The binder, a nanobody, covers a mostly helical surface on a bacterial protein of the carboxymuconolactone decarboxylase family. All structures and effects on binding described here are computed, and none has been measured.

Target sequence: MPNKRYQQGLETMKQIHGGQAGENLINNLGEICPQITTLIIEWGFGKIMQNKVVDLKTRELAYIASLMTLGNALPQLQAHVEAALRIGATREEVIEIMTQTALCTGFPTAINAFIAVKPLLTKE

Starting nanobody: EVQLVESGGGLVQAGGSLRLSCAASGFTVSDSVTTWYRQAPGKEREWVAAILSDGRTNYADSVKGRFTISRDNSKNTVYLQMNSLKPEDTAVYYCNVLNIGGFAFAEKYWGQGTQVTVSS

A model of the two together, with the target as the first chain:
């Protein structure tokens, strides 16, 4: 039986990434790597994401900057751009964070990141 | 298994309309980001439109005002209504899932595409 932290993790994933996010993680990784799957749910979303010193919007913008910088995490960047929009960040705020992050990453990394998330960024 | 099947393409005269359908199975369209891309012969695939999980829609400048993306959750289907078609819109149109269930863990999923041909 999943513990309370696990259940809180699933609920937080639903809030941030949508109603099937937990199930999608379990279905795609759960048989192959159940330990990592459990750590993501329990520790990541069930414990770390429960801290409140920095609000959720600010944290998601920071995640966007970090994932963009890695260069090899474009699927995760896409998920967190949508997450930021879902929790109330504006298109303009996401674009600004990515633009500012380009000062640190250089233009090739920034261009790849903007192209990967282009479908998520509304003009209207 | 995630599957996307495009339909509704065809030959149409300039100024005409078509509605493309993207029938989805293996995931729920209301929990995902579904997109349309197109590829003309000899050109790279280009993004056309997206519908986000919360229902927001985005369009490429080249189609804004002429194309409308929508979805019918009861049929698990995404649509692209294409009005005022131009010869430049001639391409194979593909639907794709950018983000499954709000959390991206899989490679992009593409349908087989449907041909749209706009004659002058």
């Amino acid at each position: 039986m999943p513990n309370k932290r696990y259940q809180q993790g699933l609920e937080t994933m639903k809030q941030i990434h949508g109603g099937q996010a937990g199930e999608n993680l379990i279905n795609n990784l759960g048989e192959i790597c159940p330990q990592i799957t459990t750590l993501i749910i329990e520790w990541g979303f069930g414990k770390i994401m429960q801290n409140k010193v920095v609000d959720l919007k600010t944290r998601e913008l920071a995640y966007i900057a970090s994932l963009m910088t890695l260069g090899n995490a474009l699927p995760q960047l896409q998920a967190h751009v949508e997450a930021a929009l879902r929790i109330g960040a504006t298109r303009e705020e996401v674009i600004e964070i990515m633009t500012q992050t380009a000062l640190c990453t250089g233009f090739p990394t920034a261009i790849n990141a903007f192209i990967a998330v282009k479908p998520l960024l509304t003009k209207e | 298994e995630v599957q996307l099947v495009e339909s509704g393409g065809g030959l149409v005269q300039a100024g005409g309309s078509l509605r493309l359908s993207c029938a989805a199975s293996g995931f729920t369209v209301s929990d995902s980001v579904t997109t349309w891309y197109r590829q003309a012969p000899g050109k790279e695939r280009e993004w056309v439109a997206a519908i986000l999980s919360d229902g927001r829609t985005n369009y490429a400048d080249s189609v804004k005002g002429r194309f409308t993306i929508s979805r019918d959750n009861s049929k698990n289907t995404v649509y692209l209504q294409m009005n005022s078609l131009k010869p430049e819109d001639t391409a194979v149109y593909y639907c794709n899932v950018l983000n499954i269930g709000g959390f991206a863990f899989a490679e992009k999923y593409w349908g087989q595409g449907t041909q749209v041909t706009v004659s002058s």

Numbering runs sequentially along each chain, with no antibody scheme, and all mutations are in the binder. Initially, CDR3 lies against target Met13, Leu25, Phe45 and Pro75, CDR1 reaches target Gln20, and CDR2 hydrogen-bonds to target Glu82 and Arg86. Each mutant is built from, and compared with, the best design so far, called the working design.

## Mutant 1

Asp31Thr, Ser53Pro and Gly102Tyr together are predicted to loosen binding. The mutant cannot be placed reliably, so its contacts are unknown. Proline lacks the hydroxyl and backbone NH available to Ser53 for bonding with target Glu82 and Arg86. Asp31 touched target Gln20, and Gly102 made a backbone hydrogen bond to target His17. Any of the three could be responsible.

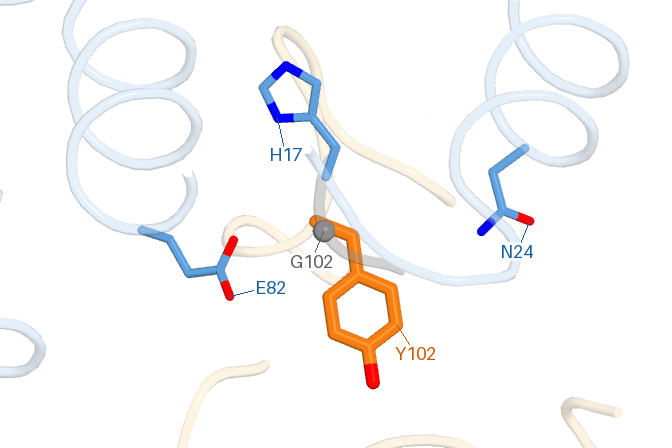
Gly102Tyr with target His17, Asn24 and Glu82, showing the old side chain in gray, the new in orange and target residues in blue. In every panel, a dashed line is a polar contact in that particular model; only those that persist from model to model count as bonds in the text.

## Mutant 2

For Thr28Ser, Arg56Leu and Phe103Leu, the computed effect on binding is negative. Again no dependable pose emerges. Serine could preserve Thr28's hydrogen bond to target Gln20, but leucine can replace neither Arg56's bond to the target Leu85 backbone nor Phe103's aromatic surface against target Met13, Leu25 and Phe45.

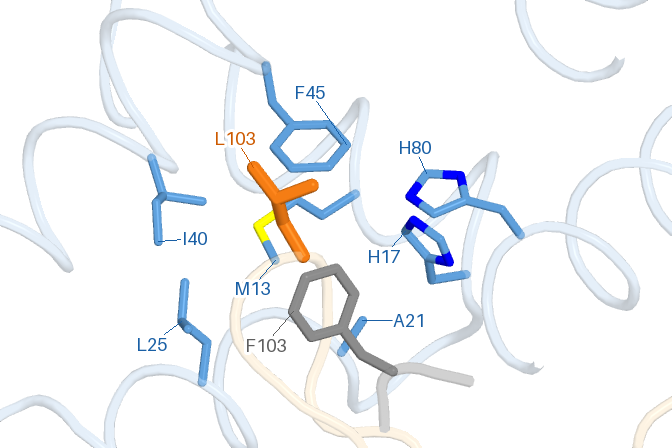
Phe103Leu, laid onto the earlier design's pose, with target Met13, Leu25 and Phe45.

## Mutant 3

Asp31Asn with Thr35Ile is predicted to be beneficial. Asp31 simply rested against target Gln20, whereas asparagine, whose amide can donate hydrogen bonds, engages the backbone of target His17, Gly19 and Gln20. Ile35 keeps the contact with target Pro119 and offers it a more nonpolar surface. The pose also shifts, so credit cannot be divided. Both mutations enter the working design.

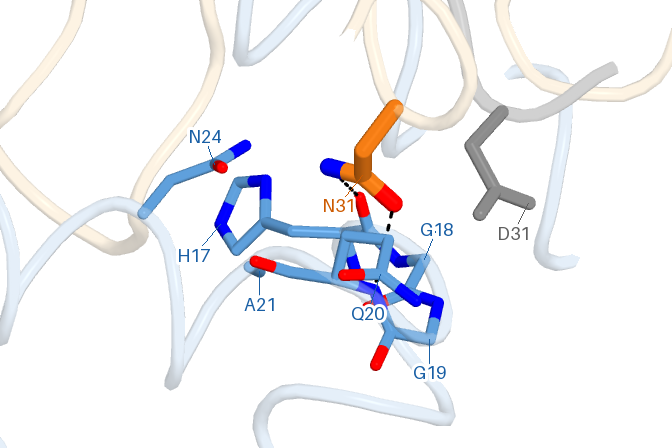
Asp31Asn beside target His17, Gly19 and Gln20.

## Mutant 4

With Phe105Leu, predicted binding is probably indistinguishable from the working design's. Leucine retains target Leu25 and Asn28 and gives up Leu29, suggesting that an aromatic ring is dispensable here. Phe105 stays.

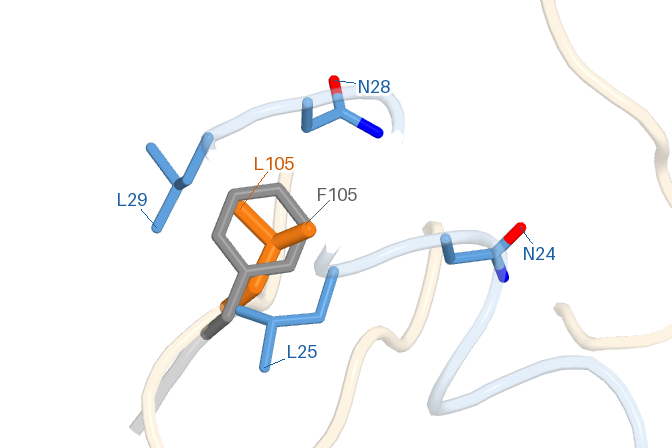
Phe105Leu beside target Leu25, Asn28 and Leu29.

## Mutant 5

Asn58Ile with Gly101Lys is computed to be strongly negative for binding. No trustworthy pose results. Isoleucine cannot reproduce Asn58's hydrogen bond to the target Pro119 backbone, and lysine may crowd the spot where Gly101 grazes target Met13, Ala21, Asn24 and Leu25.

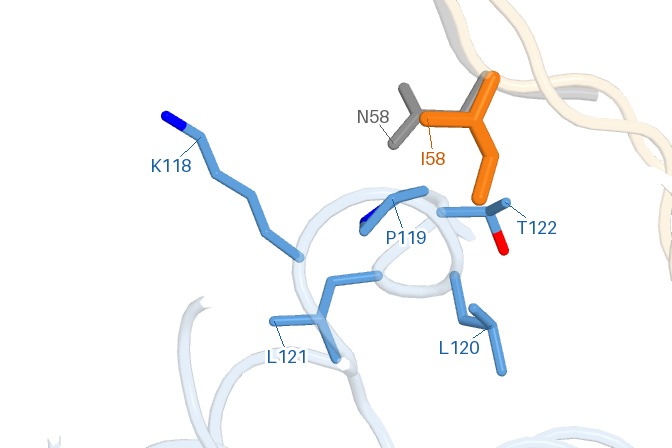
Asn58Ile, laid onto the earlier design's pose, with target Lys118 to Thr122.

## Mutant 6

The prediction for Gly102Ala with Tyr109Leu is detrimental. Alanine gains contact with target Leu25, while Leu109 loses the tyrosine's faint touch on target Asn28. These small changes do not explain the result, though the loop may depend on glycine's flexibility.

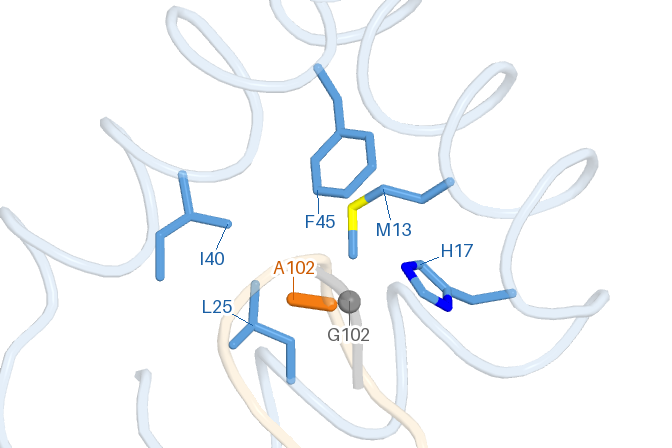
Gly102Ala with target Met13, His17, Leu25, Ile40 and Phe45.

## Mutant 7

Ile35Thr with Gly101Leu is expected to bind more loosely. The restored threonine still meets target Pro119, and Leu101 now leans on target Asn24 and Asn28. Elsewhere, binder Leu52, Arg56 and Asn99 lose contacts as others form. Either the more polar residue at 35 or the bulk at 101 could be the cost.

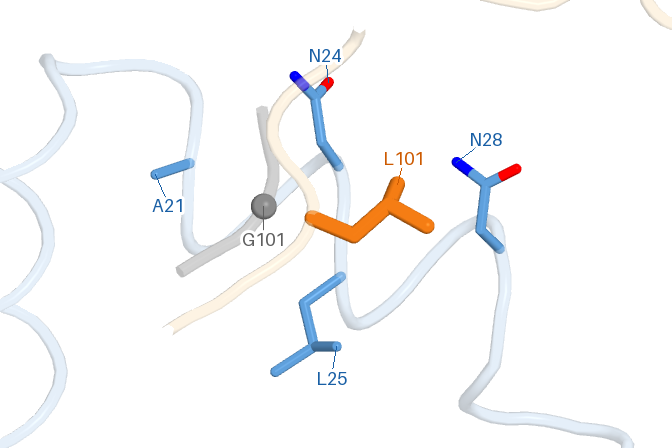
Gly101Leu with target Ala21, Asn24, Leu25 and Asn28.

## Mutant 8

Ile35Pro alone has a large negative computed effect on binding. Isoleucine lay against target Pro119, and the mutant has no reliable pose. Proline probably disturbs the β-strand carrying this position by removing a backbone NH.

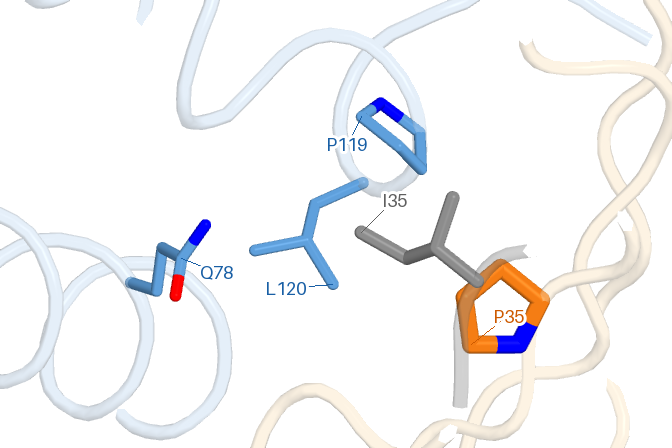
Ile35Pro with target Gln78, Pro119 and Leu120.

## Mutant 9

Asn99Leu, Phe103Gly and Lys108Trp are predicted to be highly beneficial. Lys108 reached only target Pro75, whereas tryptophan spreads across target Leu74, Pro75 and Gln78 and hydrogen-bonds to Gln78, a plausible source of the gain. Leu99 stays against target Asn24 without the former hydrogen bond. Gly103 surrenders the ring's contacts with target Phe45, Tyr63 and His80, but its backbone bonds to target His17. All three are carried forward, their separate contributions unknown.

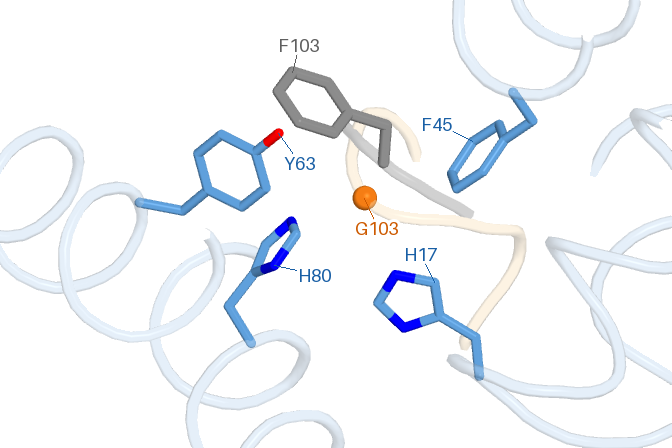
Phe103Gly with target His17, Phe45, Tyr63 and His80.

## Mutant 10

Thr57Met, Gly101Thr and Phe105Trp are predicted to loosen binding greatly. Met57 loses a marginal contact with target Thr122. Thr101 presses on target Asn24 and Leu25, while Trp105 keeps target Asn28 and Leu29 but loses Leu25. Binder Gly103's bond to target His17 disappears, perhaps because the added bulk displaces the loop.

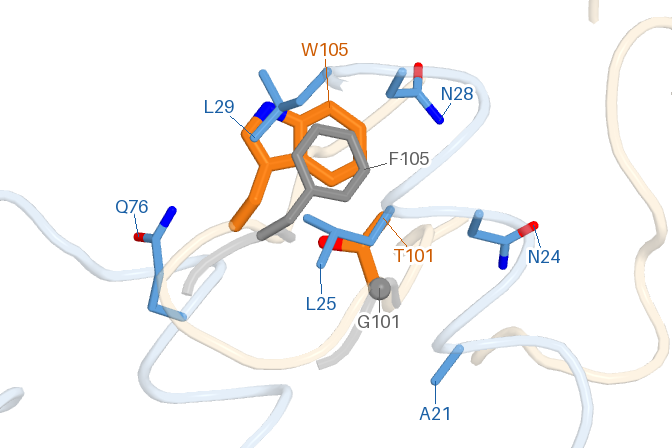
Phe105Trp and Gly101Thr with target Asn24, Leu25, Asn28 and Leu29.

## Mutant 11

For Val33Ile, the computed effect on binding is essentially flat. Both side chains sit against target Glu82 and Leu120, so the extra carbon finds no new partner. Val33 is retained.

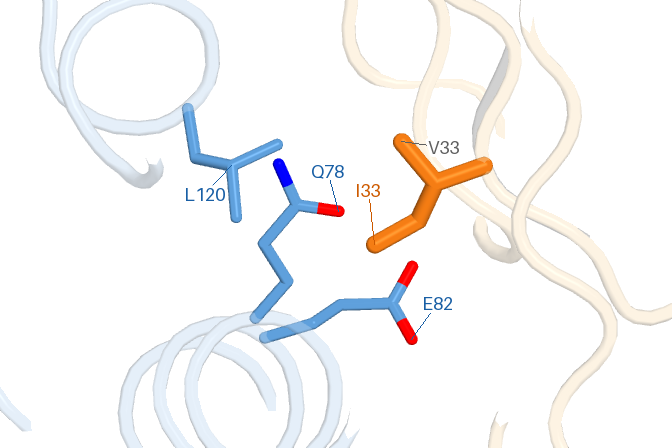
Val33Ile with target Gln78, Glu82 and Leu120.

## Mutant 12

Leu52Tyr with Arg56Asp is predicted to be severely detrimental. Tyrosine keeps target Leu120, reaches target Arg91 and bonds to the target Thr122 backbone, but leaves target Glu82. Asp56 trades the arginine's hold on target Leu85 for a salt bridge with Arg91. Binder Ser53 loses its backbone bond to Glu82, and binder Ala50 loses target Pro119. The new polar contacts apparently fail to compensate.

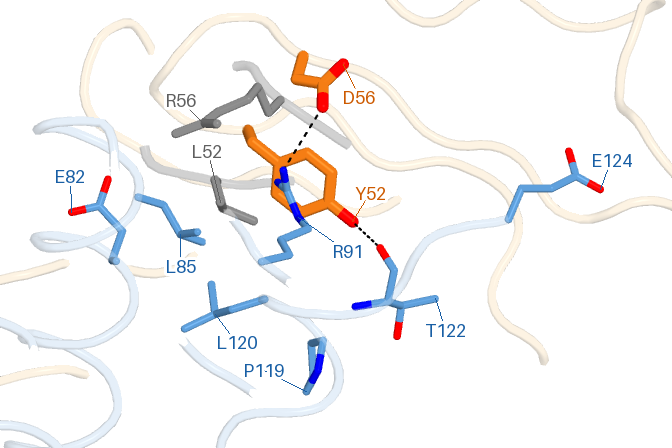
Leu52Tyr and Arg56Asp with target Glu82, Leu85, Arg91, Leu120 and Thr122.

## Mutant 13

Ile100Gln is predicted to bind more tightly than the working design. Isoleucine only lay against target His17, whereas glutamine hydrogen-bonds to its backbone, keeping both the contact with target Ala79 and the main-chain bond to target Asn24. Binder Gly102 also replaces Gly103 in bonding to His17. Satisfying this polar backbone likely explains the gain, and Gln100 is adopted.

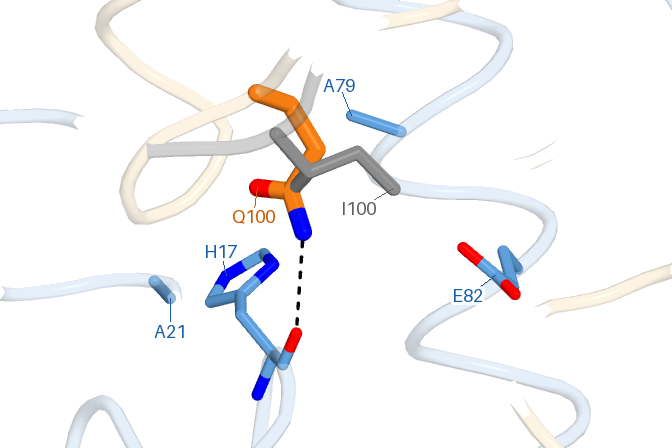
Ile100Gln with target His17, Ala21, Ala79 and Glu82.

## Mutant 14

Leu52Asn is computed to be negative for binding. Leucine covered target Leu120 and Thr122, but asparagine only brushes target Glu82 and Leu120, and binder Arg56 loses its bond to target Leu85. The site seems to favor a nonpolar side chain.

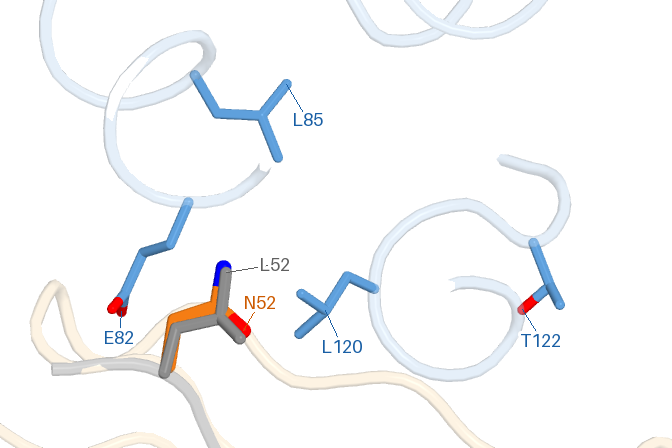
Leu52Asn with target Glu82, Leu85, Leu120 and Thr122.

## Mutant 15

The predicted verdict on Thr28Val, Ala50Ser and Phe105Pro is strongly detrimental. Val28 and Ser50 keep their contacts with target Gln20 and Pro119, respectively, each adding a hydrogen bond. Pro105 exchanges target Asn28 for Leu29, while binder Gln100 and Asn58 lose their bonds to the target His17 and Pro119 backbones. Proline may distort CDR3, though it is not tested alone.

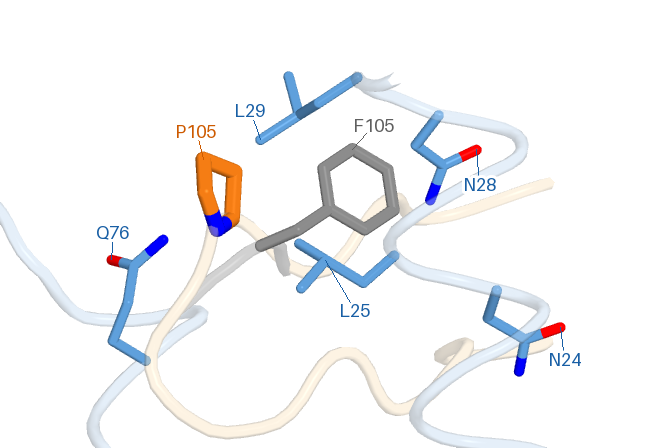
Phe105Pro with target Asn24, Leu25, Asn28 and Leu29.

## What the predictions favor

The best design is mutant 13, which carries Asp31Asn, Thr35Ile, Asn99Leu, Ile100Gln, Phe103Gly and Lys108Trp. Its interface is modelled with confidence, and it is predicted to bind far better than the starting nanobody.

Final sequence: EVQLVESGGGLVQAGGSLRLSCAASGFTVSNSVTIWYRQAPGKEREWVAAILSDGRTNYADSVKGRFTISRDNSKNTVYLQMNSLKPEDTAVYYCNVLLQGGGAFAEWYWGQGTQVTVSS

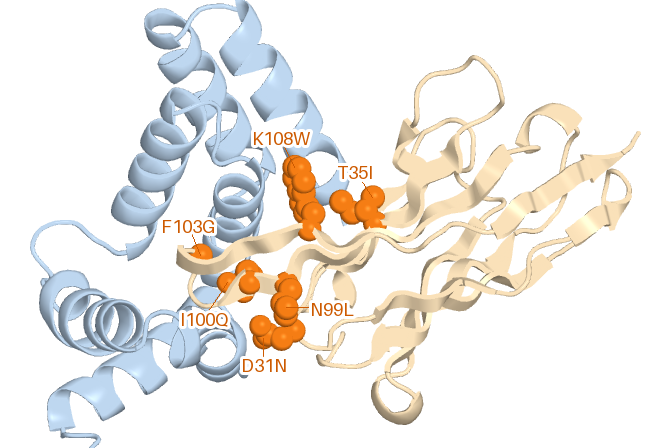
The final complex, with the target in pale blue, the binder in pale orange and side chains that differ from the start as orange spheres.

The predictions favor amide side chains at binder positions 31 and 100, facing the target backbone from His17 to Gln20. They favor aliphatic residues at binder 33, 35 and 52 around target Pro119 and Leu120, and tryptophan at 108 over target Leu74, Pro75 and Gln78. Of these, only Gln100 is shown to bring a gain when introduced alone. Binder Ser53, Arg56 and Asn58 supply hydrogen bonds to target Glu82, Arg86 and the backbone of Leu85, Lys118 and Pro119, and appear worth keeping. Valine or isoleucine serves at 33, and phenylalanine or leucine at 105.

Proline at binder 35 and asparagine at 52 are each disfavored on their own. Replacing binder Gly101 or Gly102, or placing proline at 53 or 105, always accompanies a predicted loss, although only in combination with other mutations.